Q: What is the target, and where is its site?

A: It is a bacterial DUF5069 domain-containing protein. The site combines an N-terminal loop with parts of several helices and loops, including the C-terminal tail.

Q: The target sequence is: MLRPPHMTAPSVPRSAYDQVDGLLYFARMLDKIRLHARGELREDFHGNLGKGADHWCVGFLHVDYETLTHRVLEGGSDEEVLNWCHAKGRSLNDVDRLVWNQFIKKLGWNDFATPRLEVLKTQSGFADRGDIQTMMEYFEVDEGRKP

The starting binder, a nanobody, is: QVQLVETGGGLVQPGGSLRLSCTASGFTFSDFWMNWVRQAPGKGLEWLSGINRGGLRTYYADSVKGRFTISRDNAKNTLYLQMNSLQPDDTAVYFCAKQVLVTDSDGYNRAVLDYWGQGTQVTVSS

A model of the two together, with the target as the first chain:
């Protein structure tokens, strides 16, 4: 039996748990922008770019998503882009990072996002998974980083 | 041993339809995203479609969007591809492939197709 050469499917973005200067989610948002620009982002992410957690993340940094997209595509590291966000929008102190990180880690647990999480779990065949209680936990299982 | 067996290929006239099946064994089918890939004569591999573990989220290459439908039945360990409005350019060997996530040292992911079936021939000719 002949085996085809190695091949990849369209990519999922890096984990929302990955940090840039102690800030969760930001690395994932930037990875989605870069993957999309290269035509490598899985299509089910396309309609949500700049929405949901992206919208909240840029809002928390006081930057515009479209302007951020252009800055990301100019190049540079995630750290350089975050520093740009601080200059264009606002700086974050340790309390800001704590508040953002605790919010995003718990999104979907007994809050306004719970109905959306339950819809996603049902759509992915996870309706009976009581161990998936947040959006970030859902992403890890759905995207194949965790069983 | 991981095994993927495609069936349902054949000859069809332009505008026709075919349904491909892929039976999986040797791994827990419902734990993995699954994909269809094709290789036309003298051409490279083309990724066509993928489906999540539960079967409710699907994605497609632009070349087949609207004409092809991927689905799965986890109780039967079977992946499907419904192909409608077939054209001569769809002539190819069609492969079923198992997907795994590979994370590099920098944290970036690739969705790698690590096991493939032998393929089934689809020929669209007038």
């Amino acid at each position: 039996m002949l085996r085809p050469p190695h091949m990849t499917a369209p990519s999922v973005p890096r984990s929302a748990y990955d940090q840039v200067d102690g800030l969760l989610y930001f690395a994932r948002m930037l990875d989605k922008i870069r993957l999309h620009a290269r035509g490598e982002l899985r299509e089910d992410f396309h309609g949500n770019l700049g929405k949901g957690a992206d919208h909240w993340c840029v809002g928390f940094l006081h930057v515009d998503y479209e302007t951020l997209t252009h800055r990301v595509l100019e190049g540079g590291s995630d750290e350089e882009v975050l520093n740009w966000c601080h200059a264009k929008g606002r700086s974050l102190n340790d309390v800001d990072r704590l508040v953002w990180n605790q919010f995003i880690k718990k999104l979907g647990w007994n809050d306004f996002a719970t109905p959306r999480l339950e819809v996603l779990k049902t759509q992915s065949g996870f309706a009976d998974r009581g161990d998936i209680q947040t959006m970030m936990e859902y992403f890890e299982v759905d995207e194949g980083r965790k069983p | 041993q991981v095994q993927l067996v495609e069936t349902g290929g054949g000859l069809v006239q332009p505008g026709g339809s075919l349904r491909l099946s892929c039976t999986a064994s040797g791994f827990t089918f419902s734990d993995f995203w699954m994909n269809w890939v094709r290789q036309a004569p003298g051409k490279g591999l083309e990724w066509l479609s993928g489906i999540n573990r539960g079967g409710l989220r699907t994605y497609y290459a632009d070349s087949v969007k609207g004409r092809f439908t991927i689905s799965r039945d986890n109780a039967k360990n079977t992946l499907y591809l419904q192909m409608n409005s077939l054209q001569p350019d769809d002539t190819a060997v069609y492969f079923c492939a198992k997907q795994v996530l590979v994370t590099d040292s920098d944290g970036y992911n690739r969705a790698v197709l690590d096991y493939w079936g032998q393929g089934t021939q689809v020929t669209v000719s007038s």

How should I read the results?

A: Structures and outcomes alike are computed predictions, with nothing measured. Numbering is sequential along each chain, not by an antibody scheme.

Q: What does the first trial, Leu56→Met in CDR2, do?

A: It scores about level with the start, which remains the reference, meaning the best design so far. Either hydrophobic side chain rests against target Gln123.

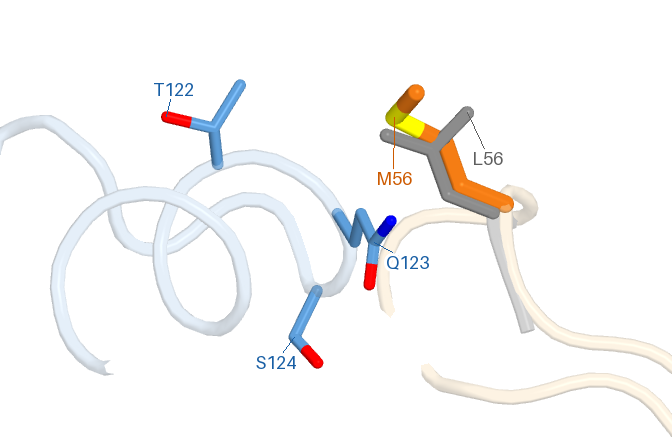
Leu56→Met, with the old side chain gray, the new one orange, and target Thr122, Gln123 and Ser124 blue. In every panel, a dashed line is a polar contact in that particular model; the text follows the consensus of the predictions, so the two can differ.

Q: And Ala111→Asn in CDR3?

A: It is predicted to bind far better and becomes the reference. Asparagine keeps alanine's packing and backbone hydrogen bond with target Ala9, and adds a bond to the backbone of target Pro10, plausibly securing that loop. Binder Arg57 and Tyr59 also gain hydrogen bonds to target Tyr138 and Asp44, respectively.

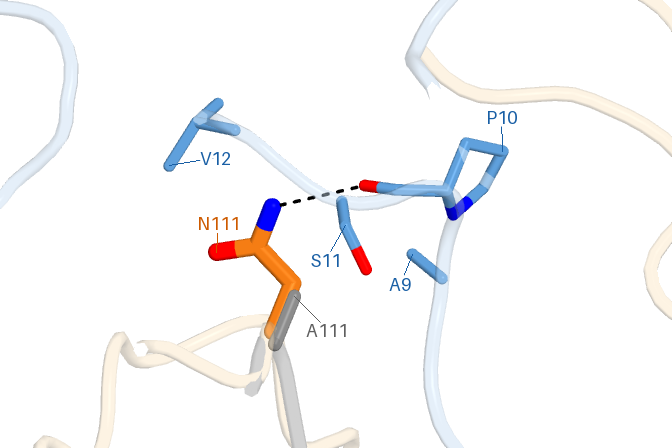
Ala111→Asn beside target Ala9 through Val12.

Q: What about Tyr108→Asn in CDR3?

A: Predicted binding hardly changes, so tyrosine stays. Its ring lies against target Arg14 and Asp31, whereas asparagine only grazes Arg14, suggesting that this packing is dispensable.

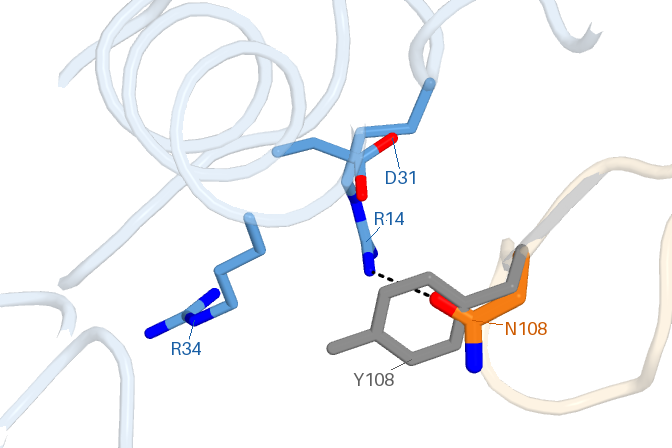
Tyr108→Asn with target Arg14, Asp31 and Arg34.

Q: And Tyr108→Arg?

A: This scores level with the reference and is not kept. Arginine also gives up the ring's packing, and forms no salt bridge with target Asp31 despite its positive charge.

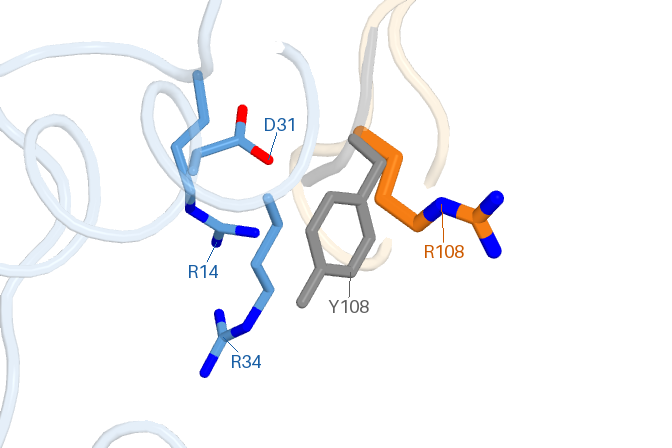
Tyr108→Arg with target Arg14, Asp31 and Arg34.

Q: How does Asn35→Leu in CDR1 fare?

A: A far weaker binder is expected, and the edit is dropped. A faint contact with target Ala9 disappears, binder Asn111 loses its backbone bond to that residue, and binder Tyr59 parts from target Asp44. Leucine may disturb how neighboring residues sit.

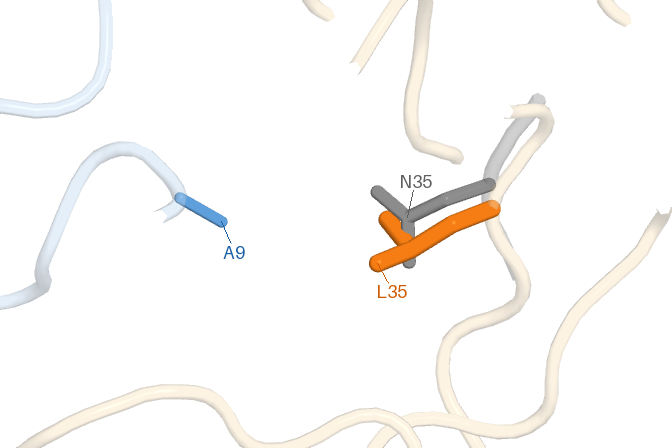
Asn35→Leu near target Ala9.

Q: What comes of Arg110→Ser in CDR3?

A: It is predicted to bind about as well, and the reference stands. Both residues merely brush target Thr8, so the long, charged side chain seems to add little.

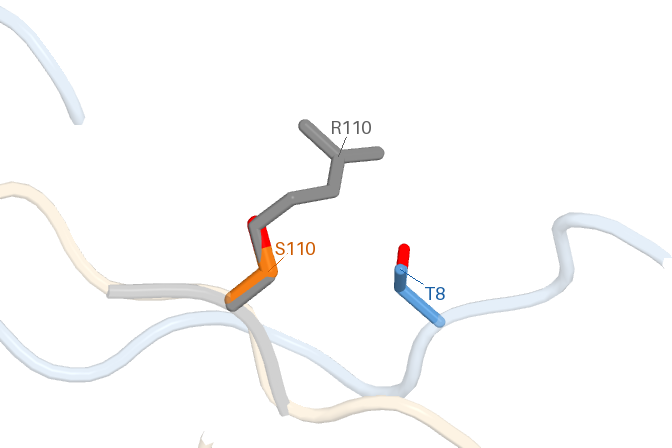
Arg110→Ser near target Thr8.

Q: And Asn111→Val?

A: That scores far below the reference, so asparagine stays. Valine contacts target Ala9 and Ser11, but the hydrogen bonds to target Ala9 and Pro10 are gone. Its branched, nonpolar side chain cannot replace the amide and may hinder the backbone pairing that even alanine allows.

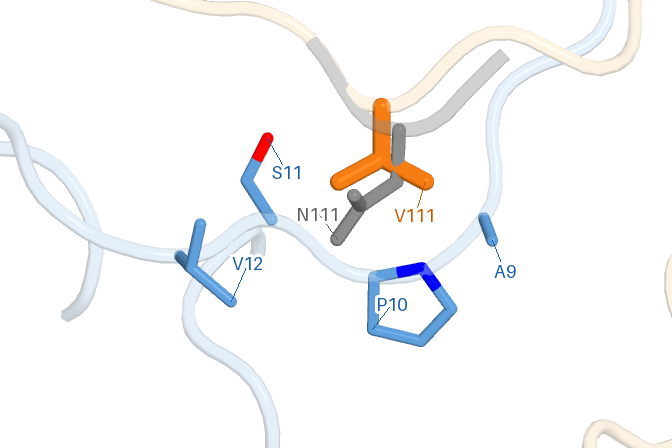
Asn111→Val beside target Ala9 through Val12.

Q: What does Asp114→Glu in CDR3 do?

A: Expected binding is much the same, and the edit is set aside. The longer acid loses a marginal contact with target Pro4. Binder Val112 and Leu113 gain packing against target His6 and Ala9, without evident benefit.

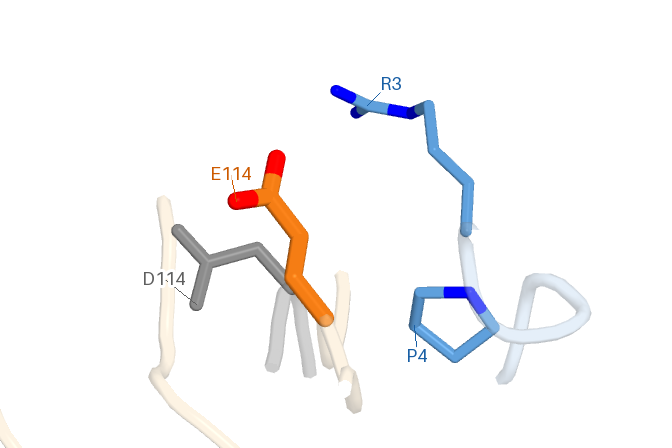
Asp114→Glu near target Arg3 and Pro4.

Q: How about Gly107→Leu in CDR3?

A: It is predicted to bind far worse and is discarded. Glycine sits at the fringe of target Arg14 and Asp18. The variant has no reliable placement on the target, so crowding or loop strain is only a guess.

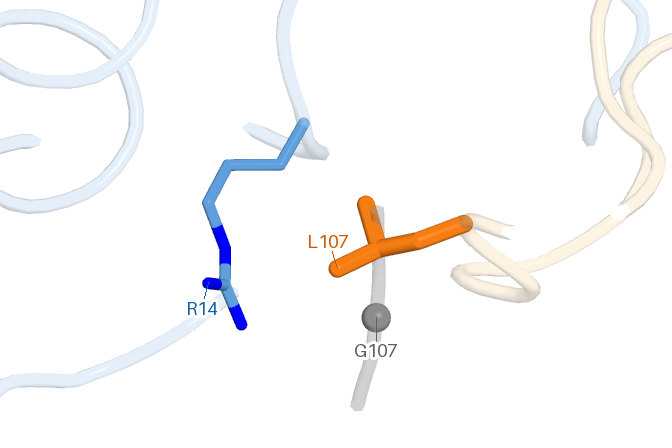
Gly107→Leu laid onto the earlier design's pose, near target Arg14.

Q: And Trp33→Thr in CDR1?

A: It scores above the reference and replaces it. Tryptophan leans on target Arg42 and hydrogen-bonds to the backbone of target Asp142, while threonine makes no lasting contact. Binder Asn52 and the Tyr60 backbone gain bonds to target Ser124 and Glu43, although binder Tyr59 loses its bond to target Asp44. Removing bulk may let CDR2 settle differently.

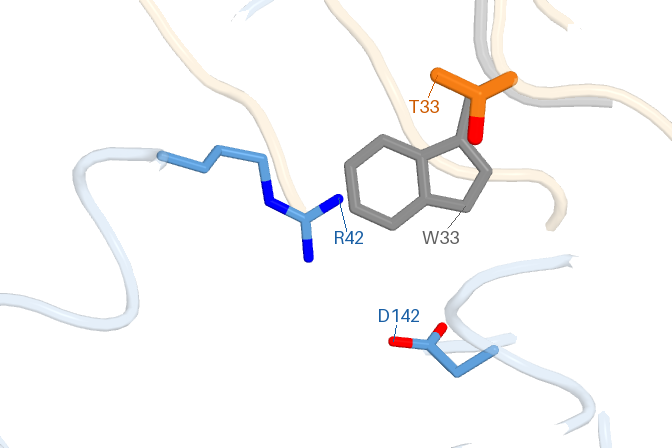
Trp33→Thr with target Arg42 and Asp142.

Q: What happens with Asn52→Asp in CDR2?

A: Predicted binding holds steady, and asparagine stays. Hydrogen bonds to target Gln123 and Ser124 give way to a negative charge near target Asp142. Binder Arg53 may compensate by bonding to the backbone of target Val141 and escaping the like charge of target Arg129.

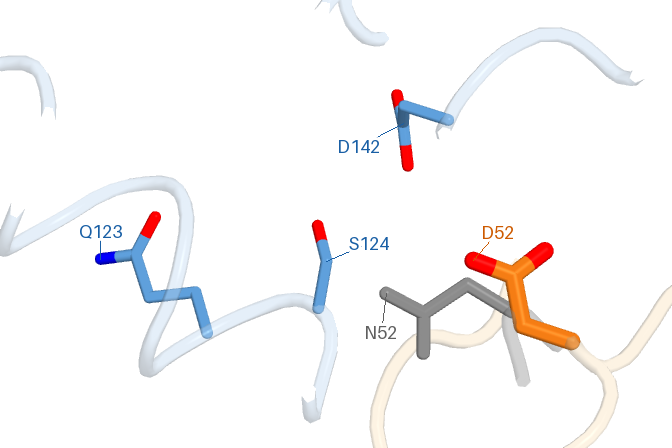
Asn52→Asp with target Gln123, Ser124 and Asp142.

Q: And Asn109→Tyr in CDR3?

A: This is expected to be a weaker binder and is not kept. The ring meets target Arg14 and Arg145, but that apparently does not repay losing the amide's hydrogen bond to the backbone of target Pro13.

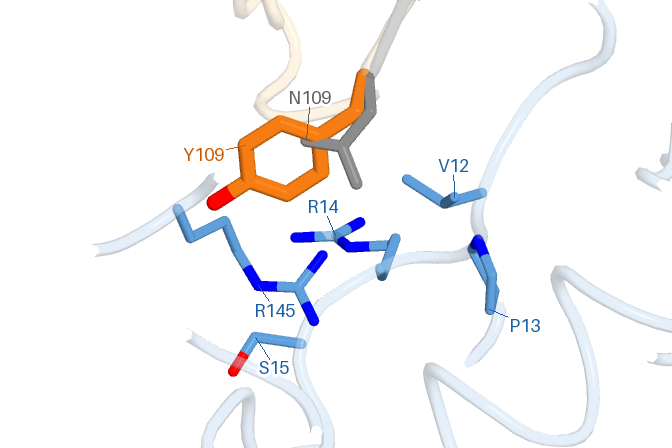
Asn109→Tyr with target Pro13, Arg14 and Arg145.

Q: How does Leu101→Trp in CDR3 compare?

A: It scores far below the reference, which stands. Leucine fits against target Gly144 and Arg145. The larger ring may not fit there, but the variant's predicted complex is too uncertain to tell.

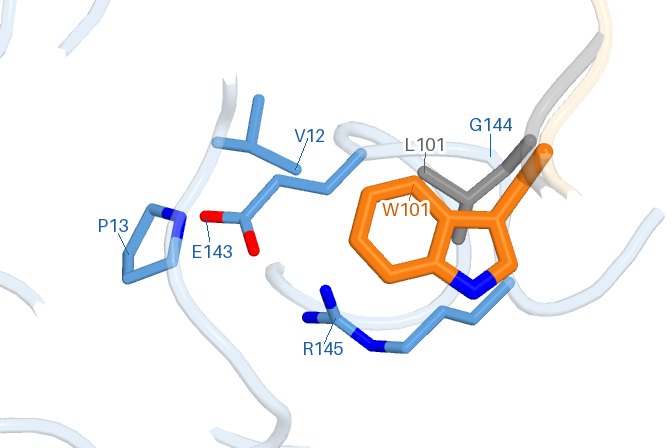
Leu101→Trp with target Val12, Pro13, Gly144 and Arg145.

Q: What about Tyr59→Lys in CDR2?

A: Much worse binding is predicted, so tyrosine stays. The ring spans target Arg42 and Asp44, while lysine touches only Asp44, and binder Tyr60 loses its backbone bond to target Glu43. A broad ring seems to suit this patch better than a flexible positive charge, despite the nearby acids.

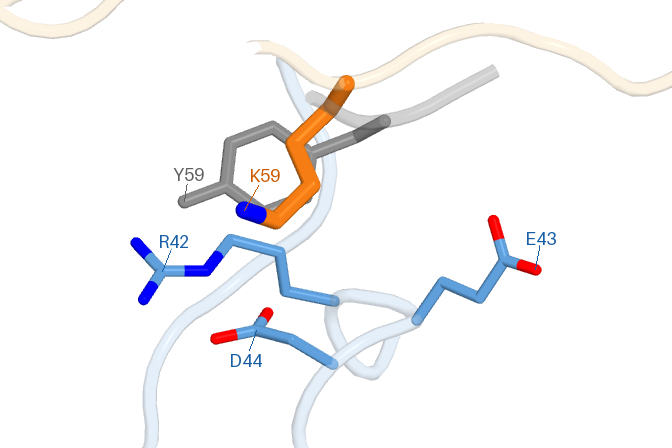
Tyr59→Lys with target Arg42, Glu43 and Asp44.

Q: And Gly54→Glu in CDR2?

A: It is expected to be a stronger binder and becomes the reference. Glycine's backbone bond to target Ser124 is exchanged for packing against target Gly125 and Phe126. Binder Asn52 and Arg53 now bond to the backbones of target Ser124 and Val141. No salt bridge appears for the glutamate, so the gain may come from packing and loop rearrangement.

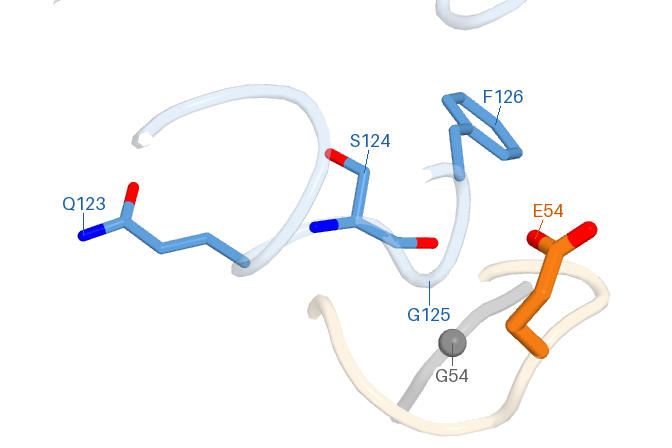
Gly54→Glu beside target Gln123 through Phe126.

Q: What does Gly107→Trp in CDR3 do?

A: It is predicted to bind far worse, and glycine stays. As with leucine, no dependable arrangement of the complex emerges. This spot near target Arg14 and Asp18 may need glycine's small size or backbone freedom.

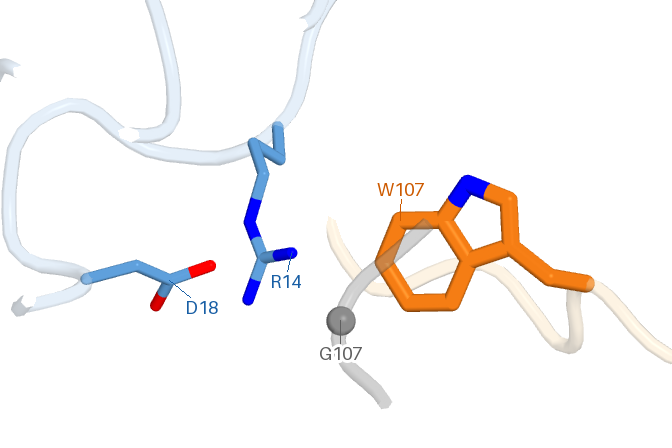
Gly107→Trp laid onto the earlier design's pose, near target Arg14 and Asp18.

Q: Which design is best overall?

A: Trp33→Thr/Gly54→Glu/Ala111→Asn scores far above the start, with a confidently predicted interface. Its sequence is: QVQLVETGGGLVQPGGSLRLSCTASGFTFSDFTMNWVRQAPGKGLEWLSGINREGLRTYYADSVKGRFTISRDNAKNTLYLQMNSLQPDDTAVYFCAKQVLVTDSDGYNRNVLDYWGQGTQVTVSS

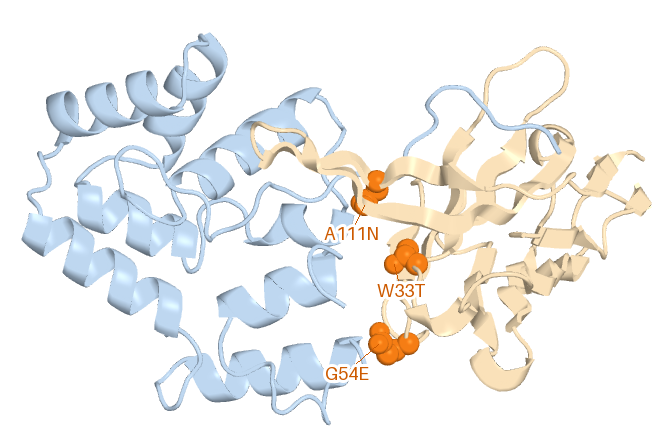
The whole final complex, target pale blue and binder pale orange, with side chains that differ from the start as orange spheres.

Q: What does this target want from a binder?

A: The predictions favor hydrogen bonds to the backbone of its N-terminal loop, supplied by the amides of binder Asn109 and Asn111 and the backbones of Asn111 and Leu113. The binder's hydrophobic Val37, Leu45, Trp47 and Trp116 cover the same loop, though no trial tests them.

Elsewhere on the binder, they favor an aromatic ring at 59, leucine at 101, threonine over tryptophan at 33, and glutamate over glycine at 54. Binder Arg57 and Lys65, also untested, form salt bridges with target Asp44 and Glu43. Binder positions 52, 56, 108, 110 and 114 tolerate the edits tried without gaining from them.

The predictions argue against bulk in place of binder Gly107, tryptophan at 101, lysine at 59, and trading the asparagines at 35, 109 or 111 for hydrophobic or aromatic side chains.